How does a small protein grip a helical surface where oily side chains sit right beside charged ones? That is the problem posed by this target, a bacterial four-helix bundle protein, and the candidate binder is a 64-residue minibinder with two helices. All structures and binding effects here come from computation, and none has been measured.

The target: MGAEIRSHRDLRVWQLGMDLAEKIYAVTAAFPRDELYGLTSQLRRAATSIPANIAEGNARHSTREYARHISIALGSLCEVETFLELSQRLKYGDAHAIAQSLTQLAGEGRMLRGLHKSLLTKLRPTTGPNHQPPATSHQPPATSHQPPATSH

The starting binder: GEEEEEEEEALEVTIRKLEAFLELLEEKAEAAENDPDSPEYIQAGLNAAIYFVQDYLQYLRQRQ

The two are predicted to dock like this:
């Protein structure tokens, strides 16, 4: 009897994040070619960042680092939402597929916010005013500390 | 001709729609900044999107 390796692949939040990223690739395939290095690229980067940061955070031994990565994933989720709304205003892609993606995004967001809140609860201060808040609260968006784009 | 005028009007309408969208994003980002219960990731995500839309508007305006 061998022990099964615990990994991010067992996490429902990661599995749904991967499903969302796959859907974003399908939706953006119908976008104008002029957007390949514009809106299409940005949507795909933000969408893949969500499961990538879930996986990275899950691999950390520190609750603080896990929460930091989930926070980055949530920021990317906000980007995906914004870019999908922009796509609707520009009339890019299939409107029904975009609406489905927004519904899936909302579900992923609820799971990520719940996970983030749970992690922050574990980080509650146990001592007086001398401890510091989490260091990542003033970091710029993920662009300055993004993990490499390779997720294989 | 008529086609060129229609295309310029469509571009102008698109730019106005994006300007209105940018205003909305800026309002949401300000609201998030002023809300002590708003998580920092909300503002970070909105700010990243704002920077992208600003760059895209710059591109479109250059084509007028």
């Amino acid at each position: 009897m061998g022990a099964e390796i615990r990994s991010h692949r067992d996490l429902r939040v990661w599995q749904l994040g991967m499903d969302l990223a796959e859907k974003i690739y399908a939706v953006t395939a119908a976008f104008p070619r002029d957007e390949l290095y514009g809106l299409t690229s940005q949507l795909r980067r933000a969408a893949t960042s969500i499961p990538a940061n879930i996986a990275e955070g899950n691999a950390r031994h520190s609750t603080r680092e896990y929460a930091r990565h989930i926070s980055i994933a949530l920021g990317s989720l906000c980007e995906v939402e914004t870019f999908l709304e922009l796509s609707q205003r520009l009339k890019y892609g299939d409107a029904h597929a975009i609406a489905q993606s927004l519904t899936q995004l909302a579900g992923e967001g609820r799971m990520l916010r719940g996970l983030h809140k749970s992690l922050l609860t574990k980080l509650r201060p146990t001592t007086g005013p001398n401890h510091q808040p989490p260091a990542t609260s003033h970091q710029p968006p993920a662009t300055s500390h993004q993990p490499p784009a390779t997720s294989h | 001709g008529e086609e060129e005028e229609e295309e310029e009007e469509a571009l102008e309408v698109t730019i106005r729609k994006l300007e209105a969208f940018l205003e909305l994003l800026e309002e949401k980002a300000e609201a998030a900044e002023n809300d002590p219960d708003s998580p920092e990731y909300i503002q970070a995500g909105l700010n990243a999107a704002i920077y992208f839309v600003q760059d895209y508007l710059q591109y479109l305006r250059q084509r007028q």

The first variant changes the binder's second helix: Ile42 to Thr, Gln43 to Lys and Gln58 to Ala. The starting design has no reliable placement on the target, so their original contacts are unknown. Is the variant better, worse or a tie?

Prediction: better, and it becomes the running best. Thr42 grazes the target's Cys78, while Lys43 and Ala58 make no lasting contact. These contacts explain little, and no single change can take the credit.

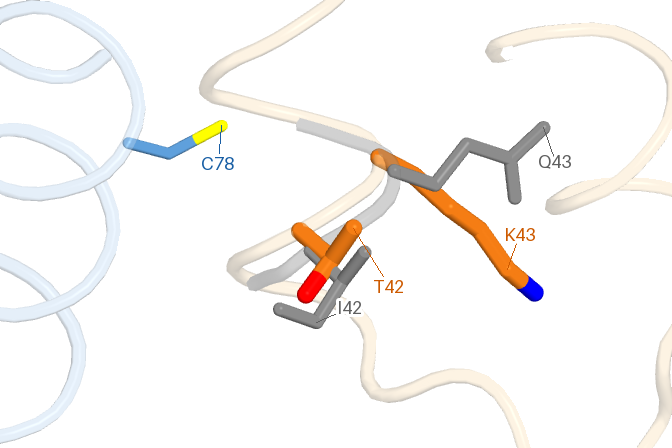
Ile42 to Thr and Gln43 to Lys near the target's Cys78, with old side chains gray, new ones orange and target residues blue. Each close-up shows one of several predicted models, with close polar atoms joined by dashes; only those that persist from model to model count as bonds in the text.

The binder's Glu40, in the second helix, has no steady partner on the target. Is Glu40 to Gly bad news for binding?

Prediction: yes, binding suffers, and the binder loses its defined placement. Glycine's flexibility may weaken the helix.

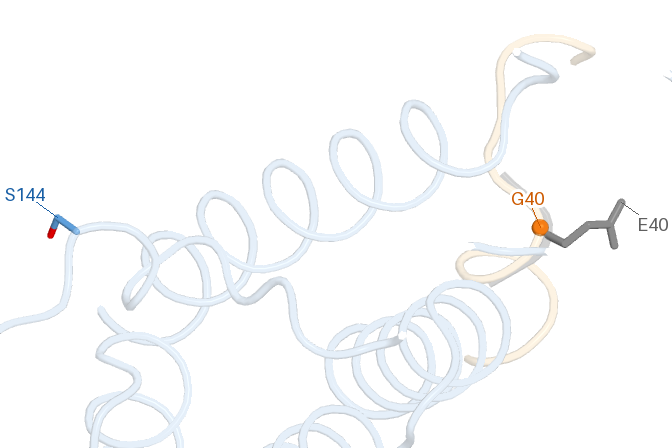
Glu40 to Gly, with the target's Ser144.

Next door, the binder's Tyr41 rests against the target's Leu74 and His116. Does Tyr41 to Phe reduce affinity?

Prediction: yes, it reduces it, and no dependable binding arrangement emerges. Only the hydroxyl is removed, so a polar tip may suit this spot, though no hydrogen bond is seen to explain it.

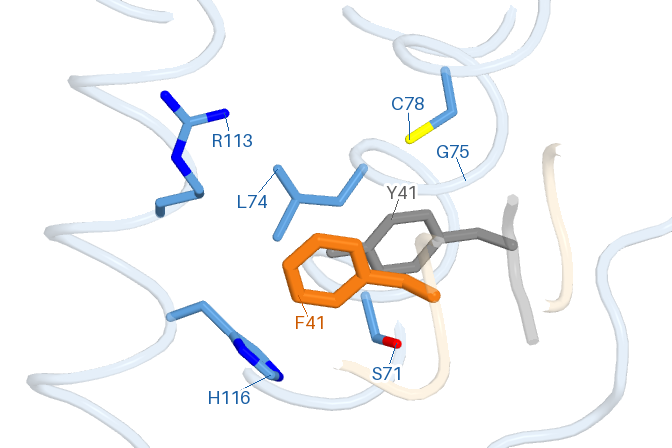
Tyr41 to Phe, with target residues including Leu74 and His116.

Further along that helix, Ala48 lies against the target's Glu79. Should we expect Ala48 to Asn to leave binding intact, or change it?

Prediction: change it, for the better. Asn48 keeps the contact and adds a hydrogen bond to Glu79, plausibly because its amide offers a donor to the carboxylate. The change joins the running best.

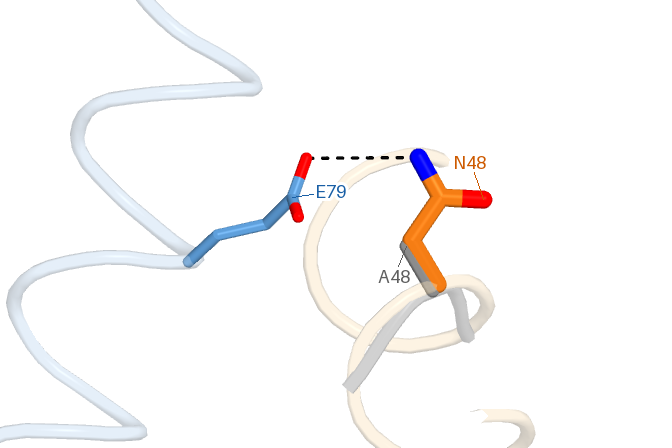
Ala48 to Asn, with the target's Glu79.

In the binder's first helix, Lys17 leans on the target's Leu90, and Phe21 covers Thr82, Leu86 and Arg89. In the second, Thr42 grazes Cys78. Would you expect Lys17 to Gln, Phe21 to His and Thr42 to Phe together to destabilise the complex?

Prediction: yes, the complex is likely much less stable, with no convincing placement. Reduced nonpolar contact at 17 and 21 or crowding at 42 could each be responsible.

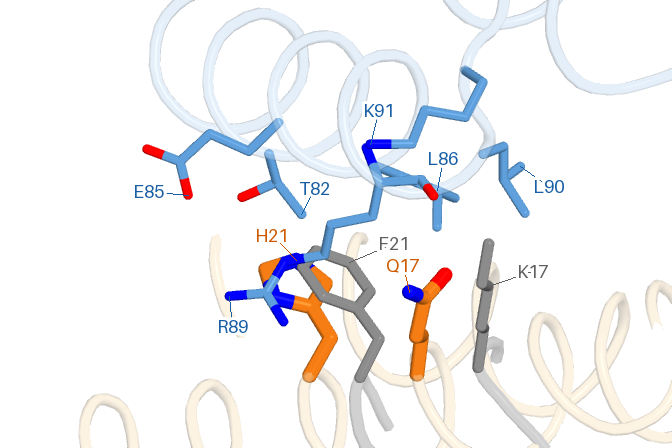
Phe21 to His and Lys17 to Gln, with target residues including Thr82, Leu86, Arg89 and Leu90.

Another variant combines Phe21 to Trp, Glu33 to Trp and Phe52 to His. The binder's Phe21 has the partners just described, Glu33 in the first helix has none, and Phe52 in the second nestles against the target's Gly38, Leu39, Gln42 and Phe83. What is the verdict: tighter, looser or the same?

Prediction: far looser, and the binder finds no settled position. Tryptophan may be too bulky at 21, or histidine too polar at 52, but the effects cannot be separated.

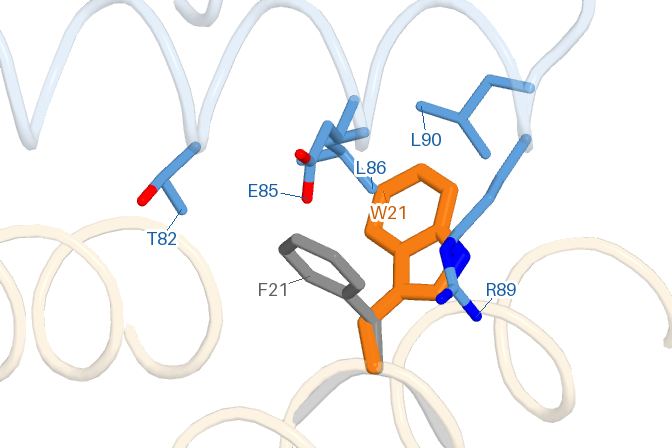
Phe21 to Trp, laid onto the earlier design's pose, with target residues including Thr82, Leu86 and Arg89.

Thr14, in the binder's first helix, makes no lasting contact with the target. How would you tag Thr14 to Val: better, worse or tie?

Prediction: far better, and the change is carried forward. Val14 lightly touches the target's Leu90 and Tyr92. Swapping a hydroxyl for a methyl keeps the shape and probably suits these hydrophobic neighbours, although such faint contacts hardly explain so large a gain.

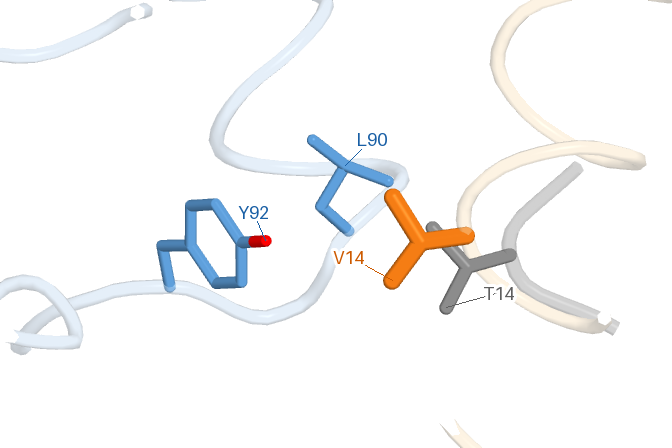
Thr14 to Val, with the target's Leu90 and Tyr92.

With Val14 brushing those two residues, the binder's Glu40 now grazes the target's His145, while Ala44 in the second helix has no steady partner. Is the combination of Val14 to Ile, Glu40 to Val and Ala44 to Arg bad news for binding?

Prediction: no, it is roughly neutral, and the running best stands. Arg44 hydrogen-bonds to the target's Ser71, including its backbone, but Ile14 grazes only Tyr92 and Val40 has no regular contact. Gains and losses may cancel, or all may be small.

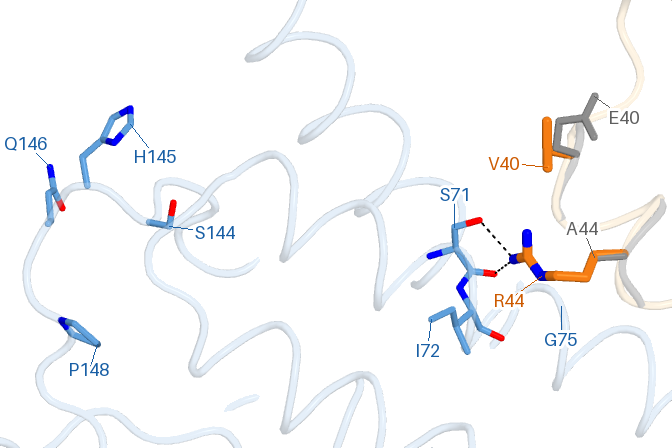
Ala44 to Arg and Glu40 to Val, with target residues including Ser71 and His145.

Does Glu40 to Gly reduce affinity in the current binder, where the glutamate just reaches the target's His145?

Prediction: yes, it reduces it. Gly40 has no steady partner. Since glycine also hurts when there is no contact to lose, a weakened helix is the likelier explanation.

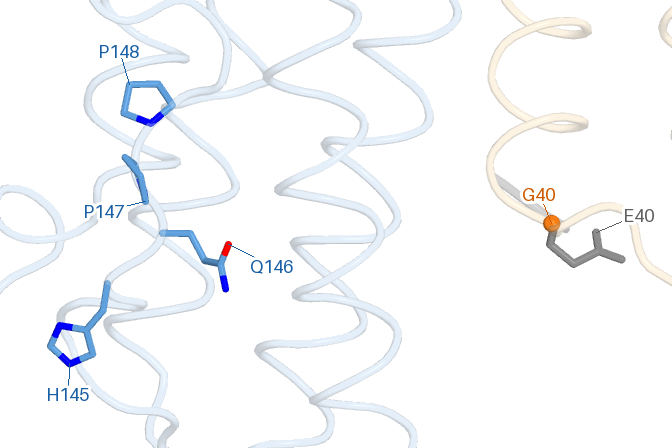
Glu40 to Gly, with the target's His145, Gln146, Pro147 and Pro148.

Arg63, at the end of the binder's second helix, holds no steady contact with the target. Should Arg63 to Gln leave binding intact, or change it?

Prediction: leave it about intact. Gln63 has no partner either, suggesting that the charge here matters little. The running best keeps its arginine.

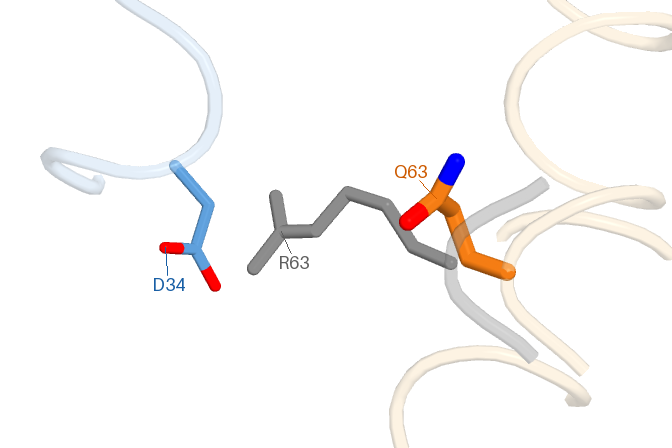
Arg63 to Gln, with the target's Asp34.

Leu18, in the binder's first helix, sits against the target's Leu86. Would you expect Leu18 to Thr to destabilise the complex?

Prediction: yes, the complex is likely destabilised. Thr18 only skims Leu86 and Leu90, and the binder shifts. Its Val14, Phe21 and Tyr41 gain packing against the target's Leu90, Glu85 and Arg113, respectively. But Tyr41 leaves His116, the binder's Leu46 leaves Cys78, and Asn48 loses its bond to Glu79. Threonine is probably too short and polar to replace leucine.

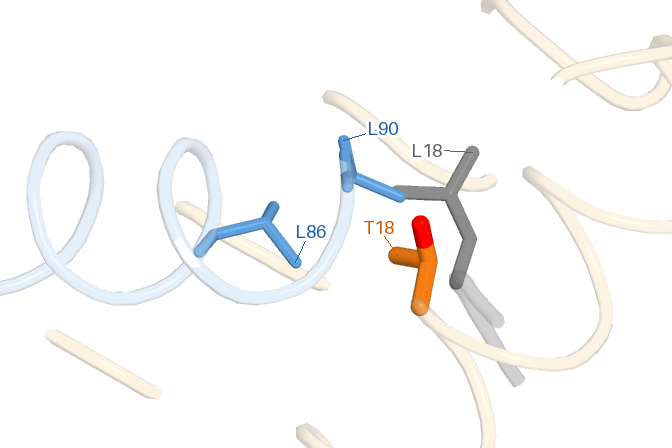
Leu18 to Thr, with the target's Leu86 and Leu90.

The binder's Asn48 both touches and hydrogen-bonds to the target's Glu79. What is the verdict on Asn48 to Ala: tighter, looser or the same?

Prediction: about the same, so Asn48 stays. Ala48 still touches Glu79 without the bond, and the binder shifts, bringing Phe21 against the target's Glu85. The earlier benefit of asparagine seems to depend on context, perhaps mattering less once Val14 is present.

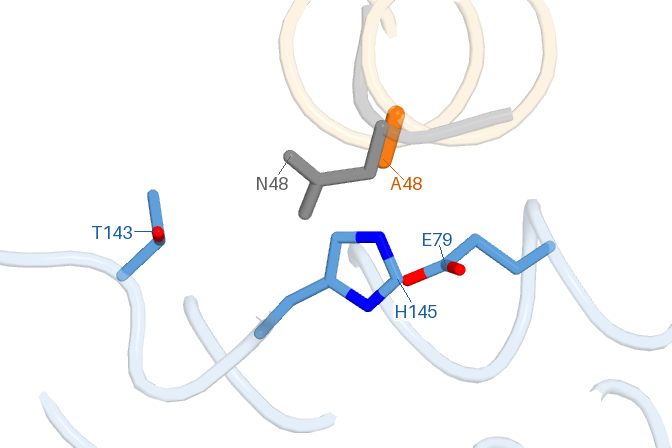
Asn48 to Ala, with the target's Glu79, Thr143 and His145.

The binder's Lys17 lies along the target's Leu90 and hydrogen-bonds to the backbone of Arg89. Is Lys17 to Asp better, worse or a tie?

Prediction: far worse, leaving no reliable placement. Aspartate is short and cannot donate that hydrogen bond, so it probably loses both of lysine's interactions.

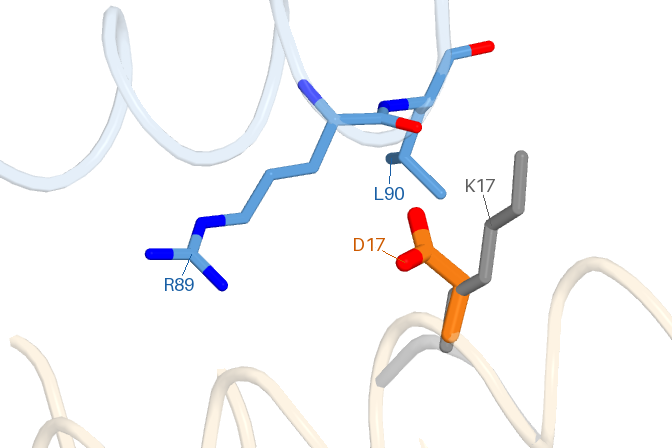
Lys17 to Asp, laid onto the earlier design's pose, with the target's Arg89 and Leu90.

Consider again the binder's Leu18, resting on the target's Leu86. Is Leu18 to Lys bad news for binding?

Prediction: yes, binding suffers badly. Lys18 gives up Leu86 and forms a salt bridge with the target's Glu35. The binder's Tyr56 trades its hydrogen bond to Glu35 for one to the backbone of Asp34, and Phe21 gains contact with Glu85. As with threonine, losing the leucine pairing appears costly, and a salt bridge does not repay it.

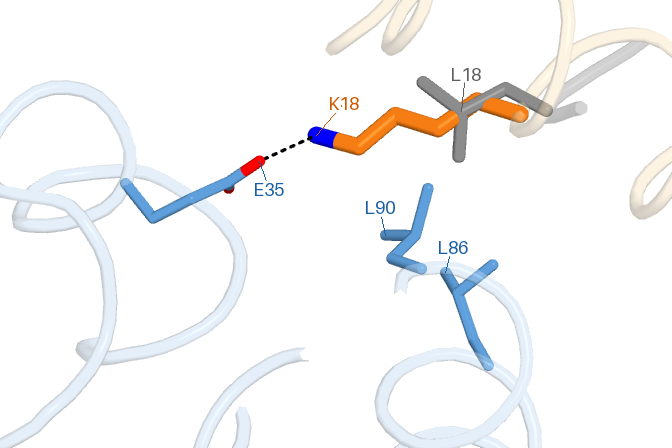
Leu18 to Lys, with the target's Glu35, Leu86 and Leu90.

The binder's Leu24, in the first helix, grazes the target's Arg89. In the second, Gly45 skims Gly75, Cys78 and Glu79, and Phe52 meets Gly38, Leu39, Gln42 and Phe83. Do Leu24 to Ala, Gly45 to Lys and Phe52 to Ile together reduce affinity?

Prediction: yes, sharply, and the binder's position becomes uncertain. Lysine may not fit where glycine approaches the target, and the other changes remove nonpolar surface, but none is tested alone.

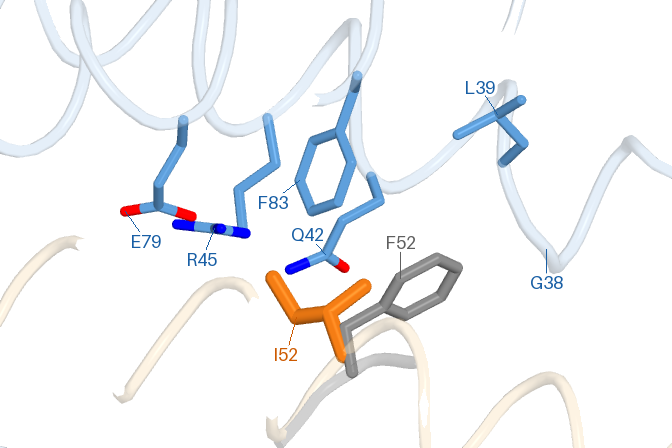
Phe52 to Ile, laid onto the earlier design's pose, with target residues including Gly38, Leu39, Gln42 and Phe83.

Leu25, in the binder's first helix, presses on the target's Thr82. Should we expect Leu25 to Ser to leave binding intact, or change it?

Prediction: change it, much for the worse. Ser25 makes no lasting contact, probably because it is too small and polar to cover Thr82.

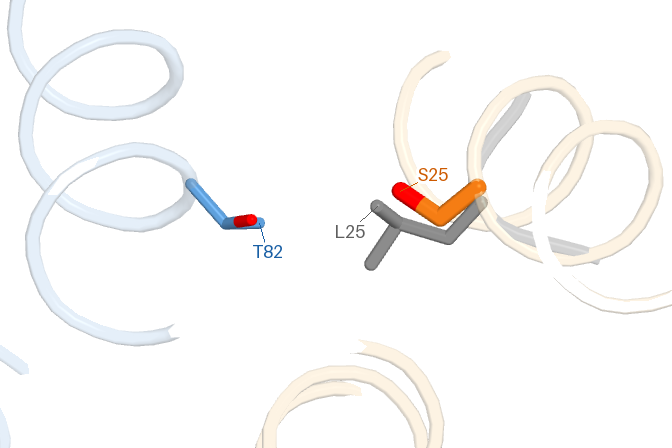
Leu25 to Ser, with the target's Thr82.

The best design overall carries Thr14 to Val, Ile42 to Thr, Gln43 to Lys, Ala48 to Asn and Gln58 to Ala. It is predicted to bind far better than the start, through a confidently modelled interface.

Its sequence: GEEEEEEEEALEVVIRKLEAFLELLEEKAEAAENDPDSPEYTKAGLNNAIYFVQDYLAYLRQRQ

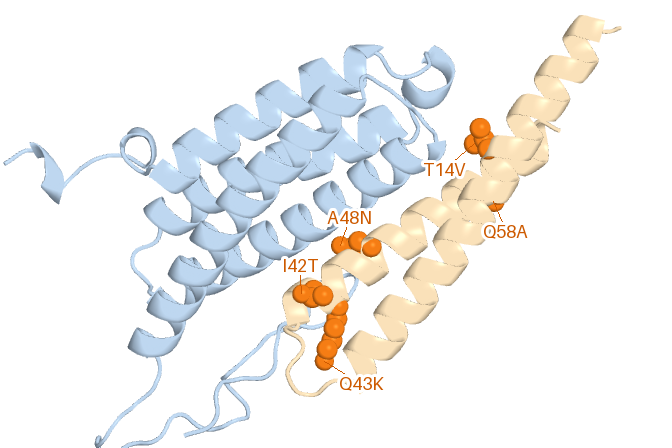
The whole final complex, with the target pale blue, the binder pale orange and side chains that differ from the start as orange spheres.

So what does this target want? On the binder's first helix, the predictions favor nonpolar coverage of the target's stretch from Thr82 to Tyr92: valine at 14, leucines at 18 and 25, and phenylalanine at 21. Alongside them, a long lysine at 17 reaches Leu90 and the backbone of Arg89.

On the second helix, they favor tyrosine over phenylalanine at 41, against the target's Ser71, Leu74 and His116. The modelled interface continues with Leu46 on Cys78, Ala49 on Thr82 and Phe83, Phe52 between Leu39 and Phe83, and Tyr56 bonded to Glu35. Asparagine at 48 suits Glu79, though alanine does about as well in the final design. The case for keeping Phe21, Gly45 and Phe52 is less certain, since they change only in groups.

The predictions argue against glycine at 40, aspartate at 17, and small polar or charged replacements for the interface leucines. Above all, they favor preserving hydrophobic packing over trading it for a new polar bond.